# Substitutions in an antibody Fv against a Paramecium ubiquitin-like protein

The target was a ubiquitin-like domain-containing protein from Paramecium sonneborni, or possibly one domain of it. The site comprised a helix bearing acidic and hydrophobic side chains, together with neighbouring strands and loops.

Target sequence: MNQNITLLISCQEKGKIYNIEIDADSLVEELIAEFTELLNASNQSVSFLYHQRRLEPKQSFRSQGVVKGSQLELILKHHGGYIIFNQNE

Starting antibody Fv: VH: QVQLVESGGGSVQPGRSLRLSCEASGFTISTGSAHWVRQPPGKGLEWVSSIYLVFNLIAYADSVKGRFTISRDNARNSLYLQMNSLRLEDTAFYYCAKSRPFTGGSPHWLYYWGQGTLVTVSS VL: QSVLTQPPSASGTPGQRVTISCSGSSSNIGSMDVYWYQQLPGTAPKLLIYRNNNRPSGVPDRFSGSRSGTSASLAISGLRSEDEADYYCAAQDSSLPARAVFGTGTKVTVL

Structure prediction before any mutation:
């Protein structure tokens, strides 16, 4: 039960690095949901890369080899190829 | 059914402390974001603090930073606001608010609201 | 701390259309979704519009929202006496993670 780990999350699209603490037995989809809310990314999908491999949302961080001090890359992918209308008018 | 219930408000003198509680029922508060928003009587809404519950990101309004502390207890399904060094201008109704649970739907920021608890700071 | 600017009041007669502006900056409305809240007298705020122009279940379609540039607007068509309330816009801040900002509020009066 010593499950909380610190992670570095880099998001090149936003130019930000997040230092977070999470239970390693949490499902990756839980972090995806909170970053979606934080980044206001409802028209986008959020995913994480670890060692250039996409983490599976329905599996835990621990089961995918993520350990204390790991660095993940946050990727934003736009749905439908169009996020260009009505948001900045 | 989903409910948020605040408690712990009351009347106190300047410089004193209060601890507000917000108990959730009908969903767990272990994921998403949770918030305190206040409203001085007859005035507008003012954001006070937020916590993102899975990765523990916390922010405070400048007016309360260093005096107020947001926290949670997942086992009790509760959100807290520790308010120290209270001032006259902290007099307000304090609401807790919660993003919609992740099961079954898209997140809706500041979706669920409690009915508020009154904090009065006066001599 | 930043705030979103709204007119302090708006009014109309039953059946009219009322609009409420909400003015912000590039770090909030200019880059983040806008939410609107209705507060009936003596009650807690209630979500009215989410992500700029979406209505939660139970909100009549006479309420609509829009966002352009660094501003947002709430429109109430077919104004009814029960719409008399305070209305607040809100948004997250893209430059300061986890921060939020509310509008100054608009009291709508039905004449």
């Amino acid at each position: 039960m010593n499950q909380n780990i610190t992670l570095l999350i880099s998001c090149q699209e936003k130019g930000k690095i997040y230092n977070i603490e999470i239970d390693a037995d949490s499902l990756v989809e839980e972090l995806i949901a909170e970053f979606t809310e934080l980044l206001n990314a409802s028209n986008q999908s959020v995913s994480f890369l670890y060692h250039q491999r996409r983490l599976e949302p329905k599996q835990s961080f621990r089961s995918q080899g993520v350990v204390k001090g790991s660095q993940l890359e946050l990727i934003l992918k736009h749905h439908g190829g169009y996020i260009i209308f009505n948001q900045n008018e | 059914q989903v409910q948020l219930v605040e408690s712990g408000g009351g009347s106190v003198q300047p410089g004193r402390s209060l601890r507000l509680s917000c108990e959730a029922s009908g969903f767990t508060i272990s994921t998403g974001s949770a918030h305190w928003v206040r409203q001085p009587p007859g005035k507008g809404l003012e954001w006070v603090s937020s916590i993102y519950l899975v990765f523990n990101l916390i922010a405070y309004a400048d007016s309360v930073k260093g005096r107020f502390t947001i926290s949670r207890d997942n086992a009790r399904n509760s959100l807290y606001l520790q308010m120290n060094s209270l001032r006259l201008e902290d007099t307000a109704f304090y609401y807790c608010a919660k993003s919609r649970p992740f099961t079954g739907g898209s997140p809706h920021w500041l979706y669920y609201w409690g009915q508020g608890t009154l904090v009065t700071v006066s001599s | 701390q930043s705030v979103l600017t709204q007119p302090p009041s708006a009014s109309g007669t039953p059946g009219q259309r009322v609009t409420i502006s909400c003015s912000g900056s590039s770090s909030n409305i200019g880059s983040m979704d806008v939410y609107w809240y209705q507060q009936l007298p003596g009650t807690a705020p209630k979500l009215l519009i989410y992500r700029n122009n979406n209505r939660p279940s139970g909100v009549p379609d006479r309420f609509s929202g829009s966002r352009s540039g660094t501003s947002a607007s709430l429109a109430i068509s077919g104004l009814r006496s029960e719409d008399e309330a305070d209305y607040y816009c809100a948004a997250q801040d893209s430059s300061l993670p986890a921060r939020a900002v509310f509008g100054t509020g608009t009291k709508v009066t039905v004449l």

Antibody residues are marked HC (heavy chain) or LC (light chain) and numbered sequentially along each chain; unmarked residue numbers belong to the target. All structures and changes in binding were computed rather than measured.

In the starting model, which was the first reference, CDR-H2 lay against the helix and the strand at Ile20 to Ile22. HC backbone groups hydrogen-bonded to Glu34, HC Ser33 and HC Ser99 bonded to Glu37, and the LC reached Asn40 and Ser42.

## HC F102Q + LC S95Y

This pair left predicted affinity about level and was not kept. HC Phe102, in CDR-H3, had rested on Ala33, whereas glutamine found no lasting partner. In CDR-L3, LC Ser95 had only grazed Lys16, and the tyrosine made a backbone hydrogen bond to it. The loss and gain may have cancelled, or both may have been minor.

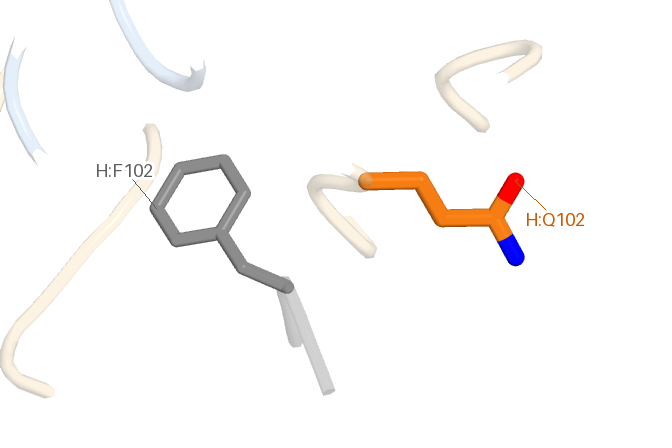
HC F102Q is shown with the old binder laid onto the new pose, the old side chain gray and the new orange; target residues, blue in close-ups, are too distant to appear here. Here and below, any dashes link polar atoms that lie close in one sampled model; the text goes by what most predictions agree on, which may be fewer bonds.

## HC F102Y

HC F102Y was computed to be neutral, so the reference stood. Tyrosine only brushed Ala33 and Thr36, where phenylalanine had sat against Ala33. That contact apparently contributed little.

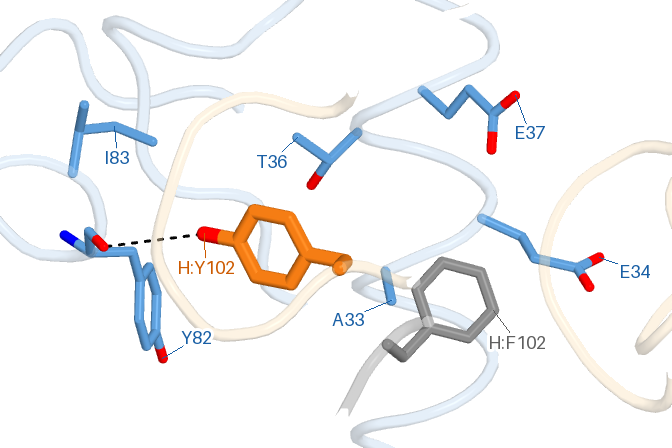
HC F102Y is shown with target residues including Ala33, Thr36 and Glu37.

## HC L53N

HC L53N was predicted to diminish binding and was dropped. This CDR-H2 leucine had bonded to Glu34 through its backbone, and the variant could not be placed reliably. Asparagine retains the same backbone groups, so the cost may have come from a change in loop shape.

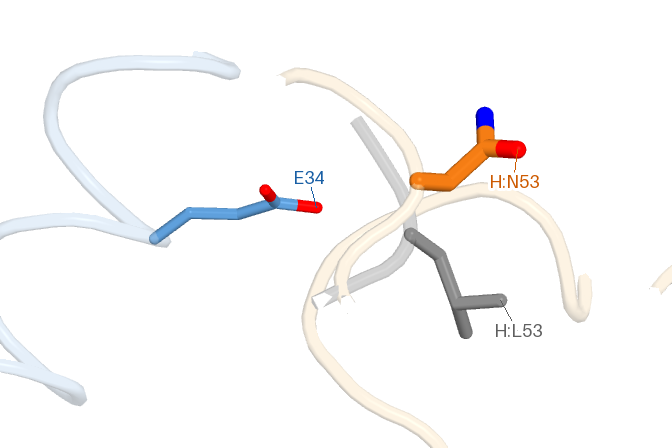
HC L53N is shown beside target Glu34.

## HC V54N

With HC V54N, predicted affinity fell sharply, and valine stayed. It had nestled against Ile22, Glu30 and Glu34 while its backbone bonded to Glu34. The variant gave no trustworthy pose, but a polar amide would plausibly be costly to bury against isoleucine and the aliphatic stems of the glutamates.

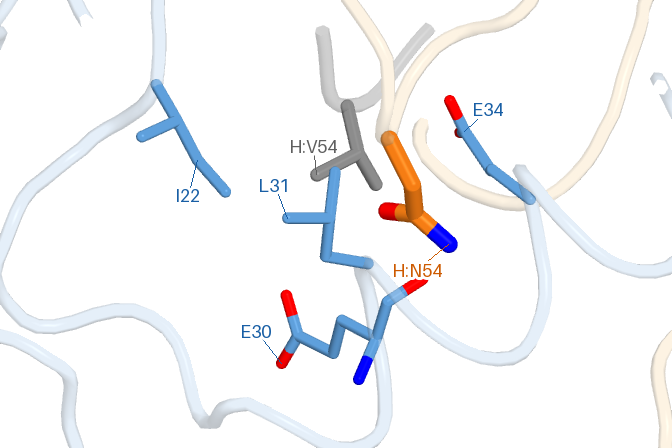
HC V54N is laid onto the earlier pose, with target Ile22, Glu30, Leu31 and Glu34.

## HC Y52F

HC Y52F was predicted to boost binding and became the reference. The CDR-H2 tyrosine had lain against Glu37 and Leu38; phenylalanine kept both and also reached Glu34. Elsewhere, LC Ser94 gained a backbone hydrogen bond to Lys16. Removing a hydroxyl that had no hydrogen-bond partner on the target probably let the ring settle more comfortably on the helix.

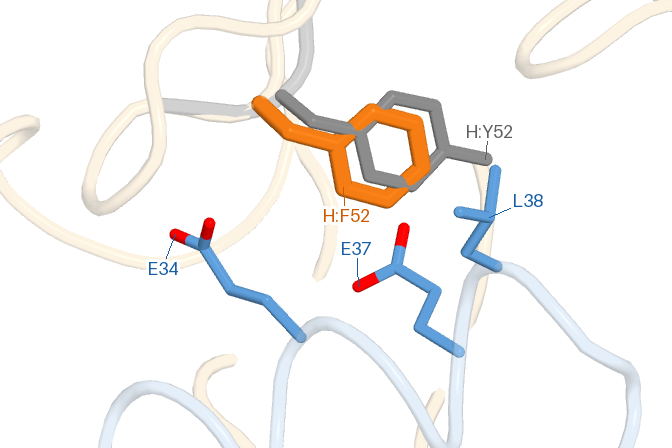
HC Y52F is shown with target Glu34, Glu37 and Leu38.

## HC S33H + HC V54N

This combination was computed to be strongly unfavorable and was discarded. In the reference, HC Ser33 bonded to Glu37 and HC Val54 lay between helix and strand; the variant had no dependable placement. HC V54N had already been very damaging alone, so the histidine's share could not be judged.

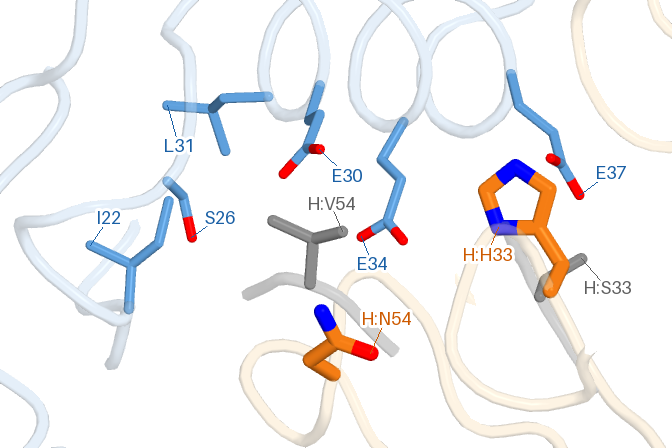
HC S33H + HC V54N is laid onto the earlier pose, with target residues including Ile22, Glu30, Glu34 and Glu37.

## HC S33L

HC S33L was expected to reduce affinity greatly, and this CDR-H1 serine was retained. Leucine still touched Glu37 but could not hydrogen-bond to its carboxylate. The antibody shifted, HC Ser99 also lost its bond to Glu37, and LC Asp33 let go of Asn40. A new backbone bond from LC Ser31 to Asn40 evidently did not compensate. The larger, nonpolar side chain seemed to have disrupted the polar network around Glu37.

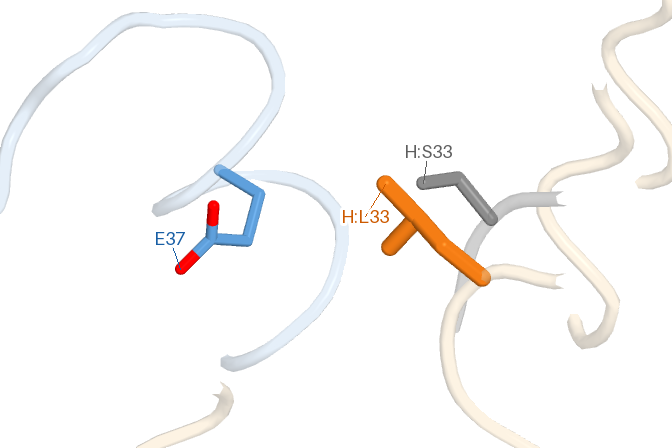
HC S33L is shown beside target Glu37.

## HC W109G

HC W109G was inferior by the score and was set aside. This CDR-H3 tryptophan had only skimmed Glu37, and glycine made no persistent contact. Yet the pose moved: HC Thr31 came against Glu30, while the LC Asp33 bond to Asn40 and the LC Arg51 packing against Ser42 disappeared. The indole may have braced the antibody's own loops, which flexible glycine could not do.

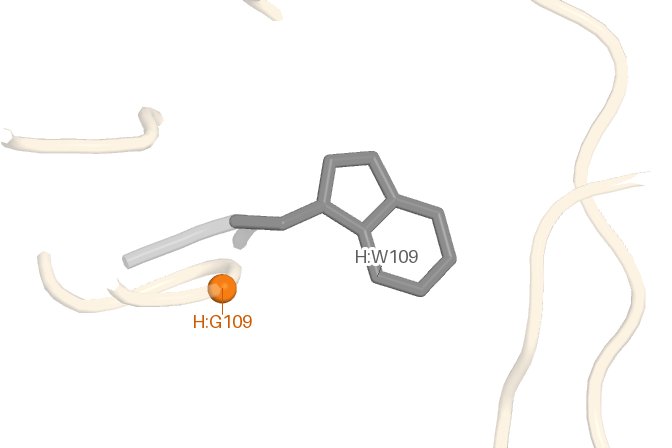
HC W109G is shown with the old binder laid onto the new pose and no target residue near enough to draw.

## HC F102Y + LC M32F

Predicted affinity rose with this pair, which became the reference. HC Tyr102 touched Ala33 more lightly than phenylalanine had, and in CDR-L1, LC Phe32 leaned on Asn40 as methionine had. HC Thr31 gained contact with Glu30, LC Gln92 moved its hydrogen bond from the backbone of Glu37 to that of Leu38, and LC Ser94 lost its bond to Lys16.

The earlier neutrality of HC F102Y pointed toward LC M32F, whose flat ring might suit the planar amide of Asn40. However, neither was tested alone on this background, so the gain belonged to the pair.

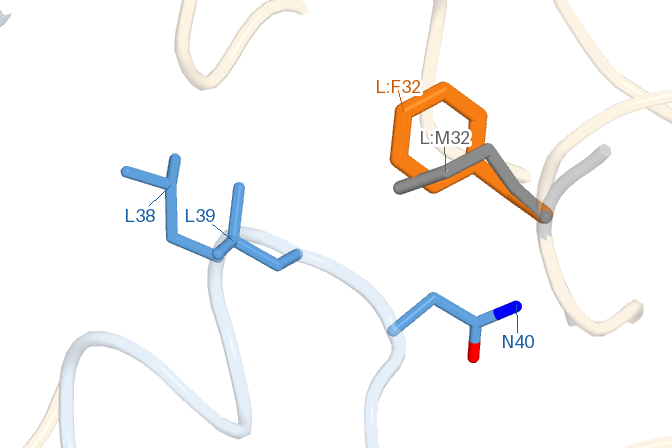
LC M32F is shown with target Leu38, Leu39 and Asn40.

## HC G32H

HC G32H was predicted to diminish binding severely and was rejected. The CDR-H1 glycine had offered a backbone hydrogen bond to Glu34, and with histidine the binding arrangement was uncertain. There may have been no room for a ring, or the loop may have needed backbone angles that glycine adopts most easily.

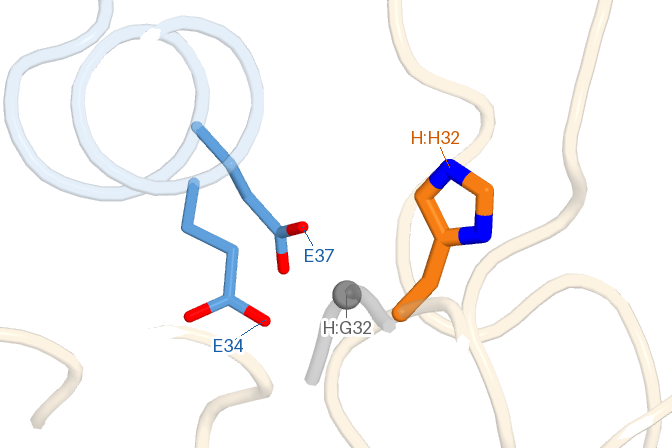
HC G32H is laid onto the earlier pose, with target Glu34 and Glu37.

## HC N56R + HC G104K

These substitutions were together about equal to the reference by the score and were not adopted. HC Asn56 had bonded to the Glu21 backbone, whereas arginine bonded to Asn4. Lysine lost the faint contact of HC Gly104 with Phe85.

HC Val54 traded Ile22 for Leu31 and LC Gln92 regained the Glu37 backbone, but the hydrogen bonds from HC Phe55 to Glu21 and from LC Asp33 to Asn40 were lost. Despite the acidic site, the added positive charges formed no salt bridge in the model.

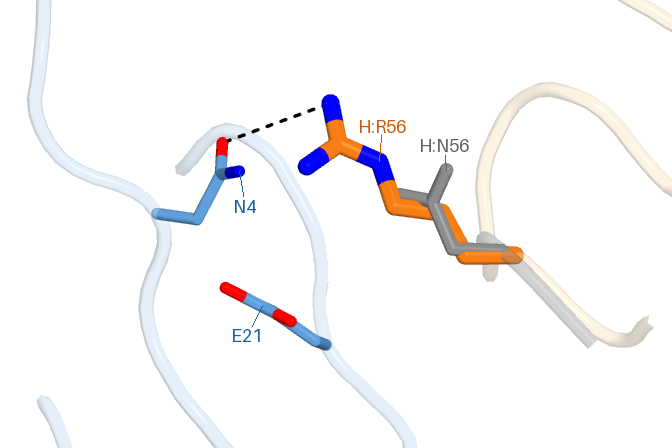
HC N56R is shown with target Asn4 and Glu21.

## LC P97L

LC P97L was expected to leave affinity much the same and was not kept. In CDR-L3, leucine sat against Leu38, which proline had scarcely reached. LC Gln92 picked up a bond to the Glu37 backbone while LC Asp33 lost its bond to Asn40, perhaps offsetting the added contact.

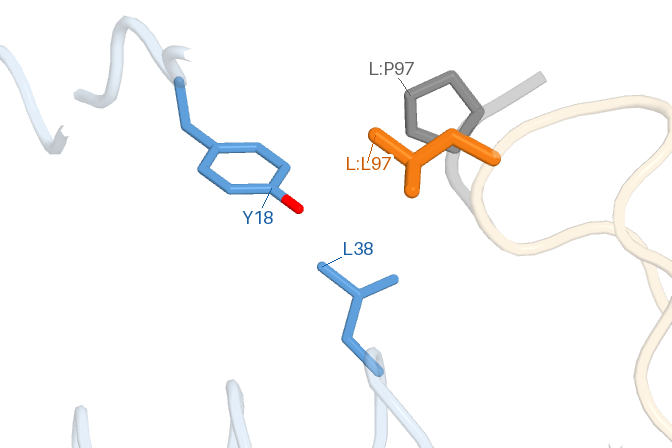
LC P97L is shown with target Tyr18 and Leu38.

## HC G104D

Predicted affinity held steady with HC G104D, and the reference was unchanged. Glycine had lightly touched Phe85; aspartate had no stable partner, and the LC Asp33 bond to Asn40 was again absent. Tolerance of aspartate here, and of lysine in the earlier pair, suggested that this CDR-H3 position faced mostly solvent.

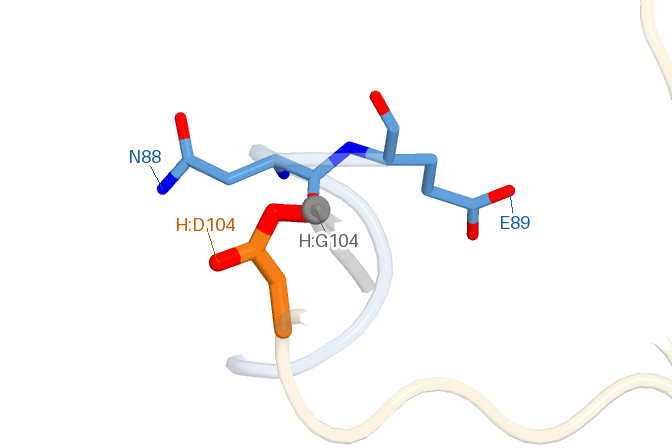
HC G104D is shown with the old binder laid onto the new pose, near target Asn88 and Glu89.

## HC F55M

HC F55M was expected to enhance affinity greatly and became the reference. The CDR-H2 phenylalanine had occupied a largely hydrophobic patch formed by Ile20, Leu31, Glu34, Phe35 and Leu38, with its backbone bonded to Glu34 and to the Glu21 backbone. Methionine kept all of these, so the contacts alone did not explain the gain. Its slim, flexible side chain may have fitted between helix and strand with less strain than a rigid ring.

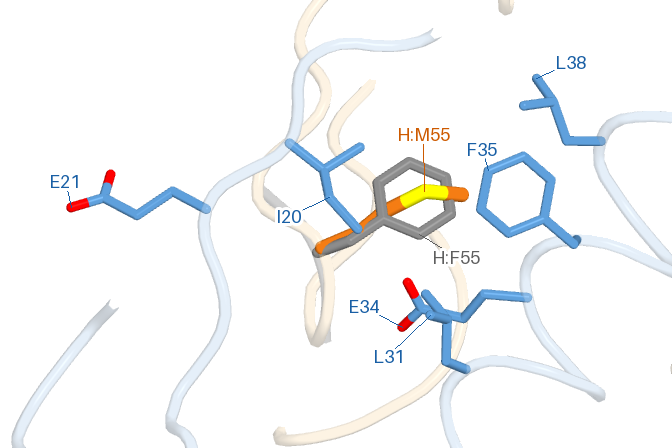
HC F55M is shown with target Ile20, Glu21, Leu31, Glu34, Phe35 and Leu38.

## HC L57M

HC L57M was computed to make little difference, so leucine remained. Both side chains rested on Leu38. They are similar in size and both nonpolar, and methionine's flexibility apparently offered nothing extra at this CDR-H2 position.

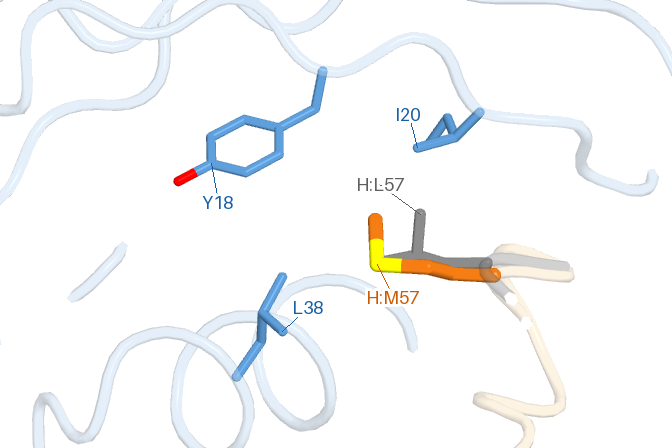
HC L57M is shown with target Tyr18, Ile20 and Leu38.

## LC P97S

LC P97S left predicted binding essentially unchanged and was not carried forward. Proline had grazed Leu38, and serine made equally light contact with Lys16, Tyr18 and Leu38. With proline, leucine and serine all comparable, the position appeared peripheral.

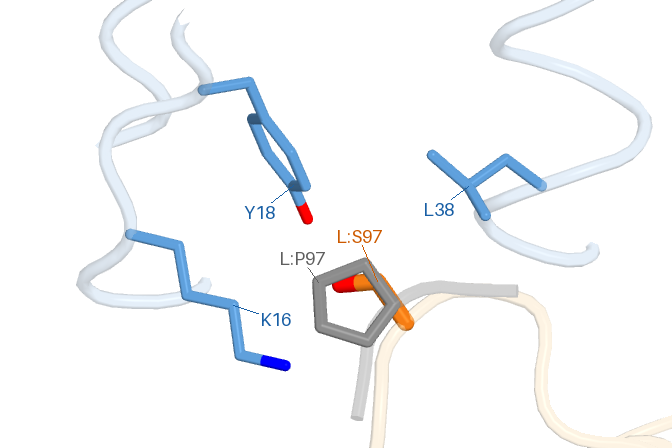
LC P97S is shown with target Lys16, Tyr18 and Leu38.

## HC Y52F + HC F55M + HC F102Y + LC M32F

The best design carried these four substitutions. It was far superior to the start by the score, and its interface was predicted with confidence.

Final antibody Fv: VH: QVQLVESGGGSVQPGRSLRLSCEASGFTISTGSAHWVRQPPGKGLEWVSSIFLVMNLIAYADSVKGRFTISRDNARNSLYLQMNSLRLEDTAFYYCAKSRPYTGGSPHWLYYWGQGTLVTVSS VL: QSVLTQPPSASGTPGQRVTISCSGSSSNIGSFDVYWYQQLPGTAPKLLIYRNNNRPSGVPDRFSGSRSGTSASLAISGLRSEDEADYYCAAQDSSLPARAVFGTGTKVTVL

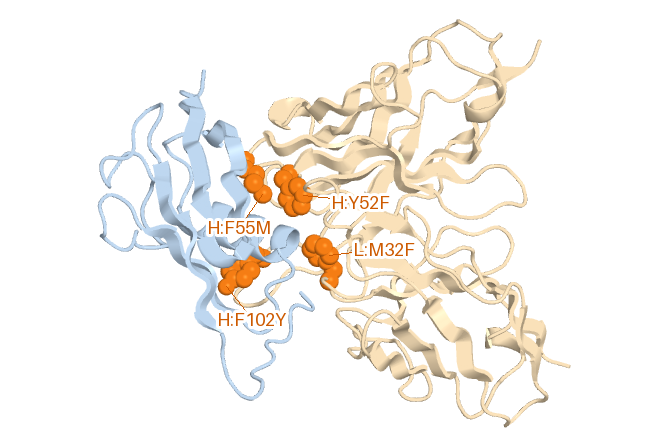
The whole final complex is shown with the target pale blue, the binder pale orange and the side chains that differ from the start as orange spheres.

## What the predictions favored

The predictions favored a hydrophobic CDR-H2 against the helix and adjoining strand: phenylalanine over tyrosine at HC 52, leucine at HC 53, valine at HC 54 and, most strikingly, methionine over phenylalanine at HC 55. Leucine or methionine served at HC 57.

The helix glutamates were best met by backbone groups and small neutral side chains, with HC Gly32 and the CDR-H2 backbone holding Glu34, and HC Ser33 and HC Ser99 holding Glu37. Bulky HC Trp109 was worth retaining, and LC Phe32 against Asn40 was favored in company with HC Tyr102.

The changes to avoid were bulk at HC 32 or HC 33, asparagine at HC 53 or HC 54, and glycine at HC 109. HC 102, HC 104 and LC 97 tolerated variation, but the charges added at HC 56 and HC 104 brought no predicted gain.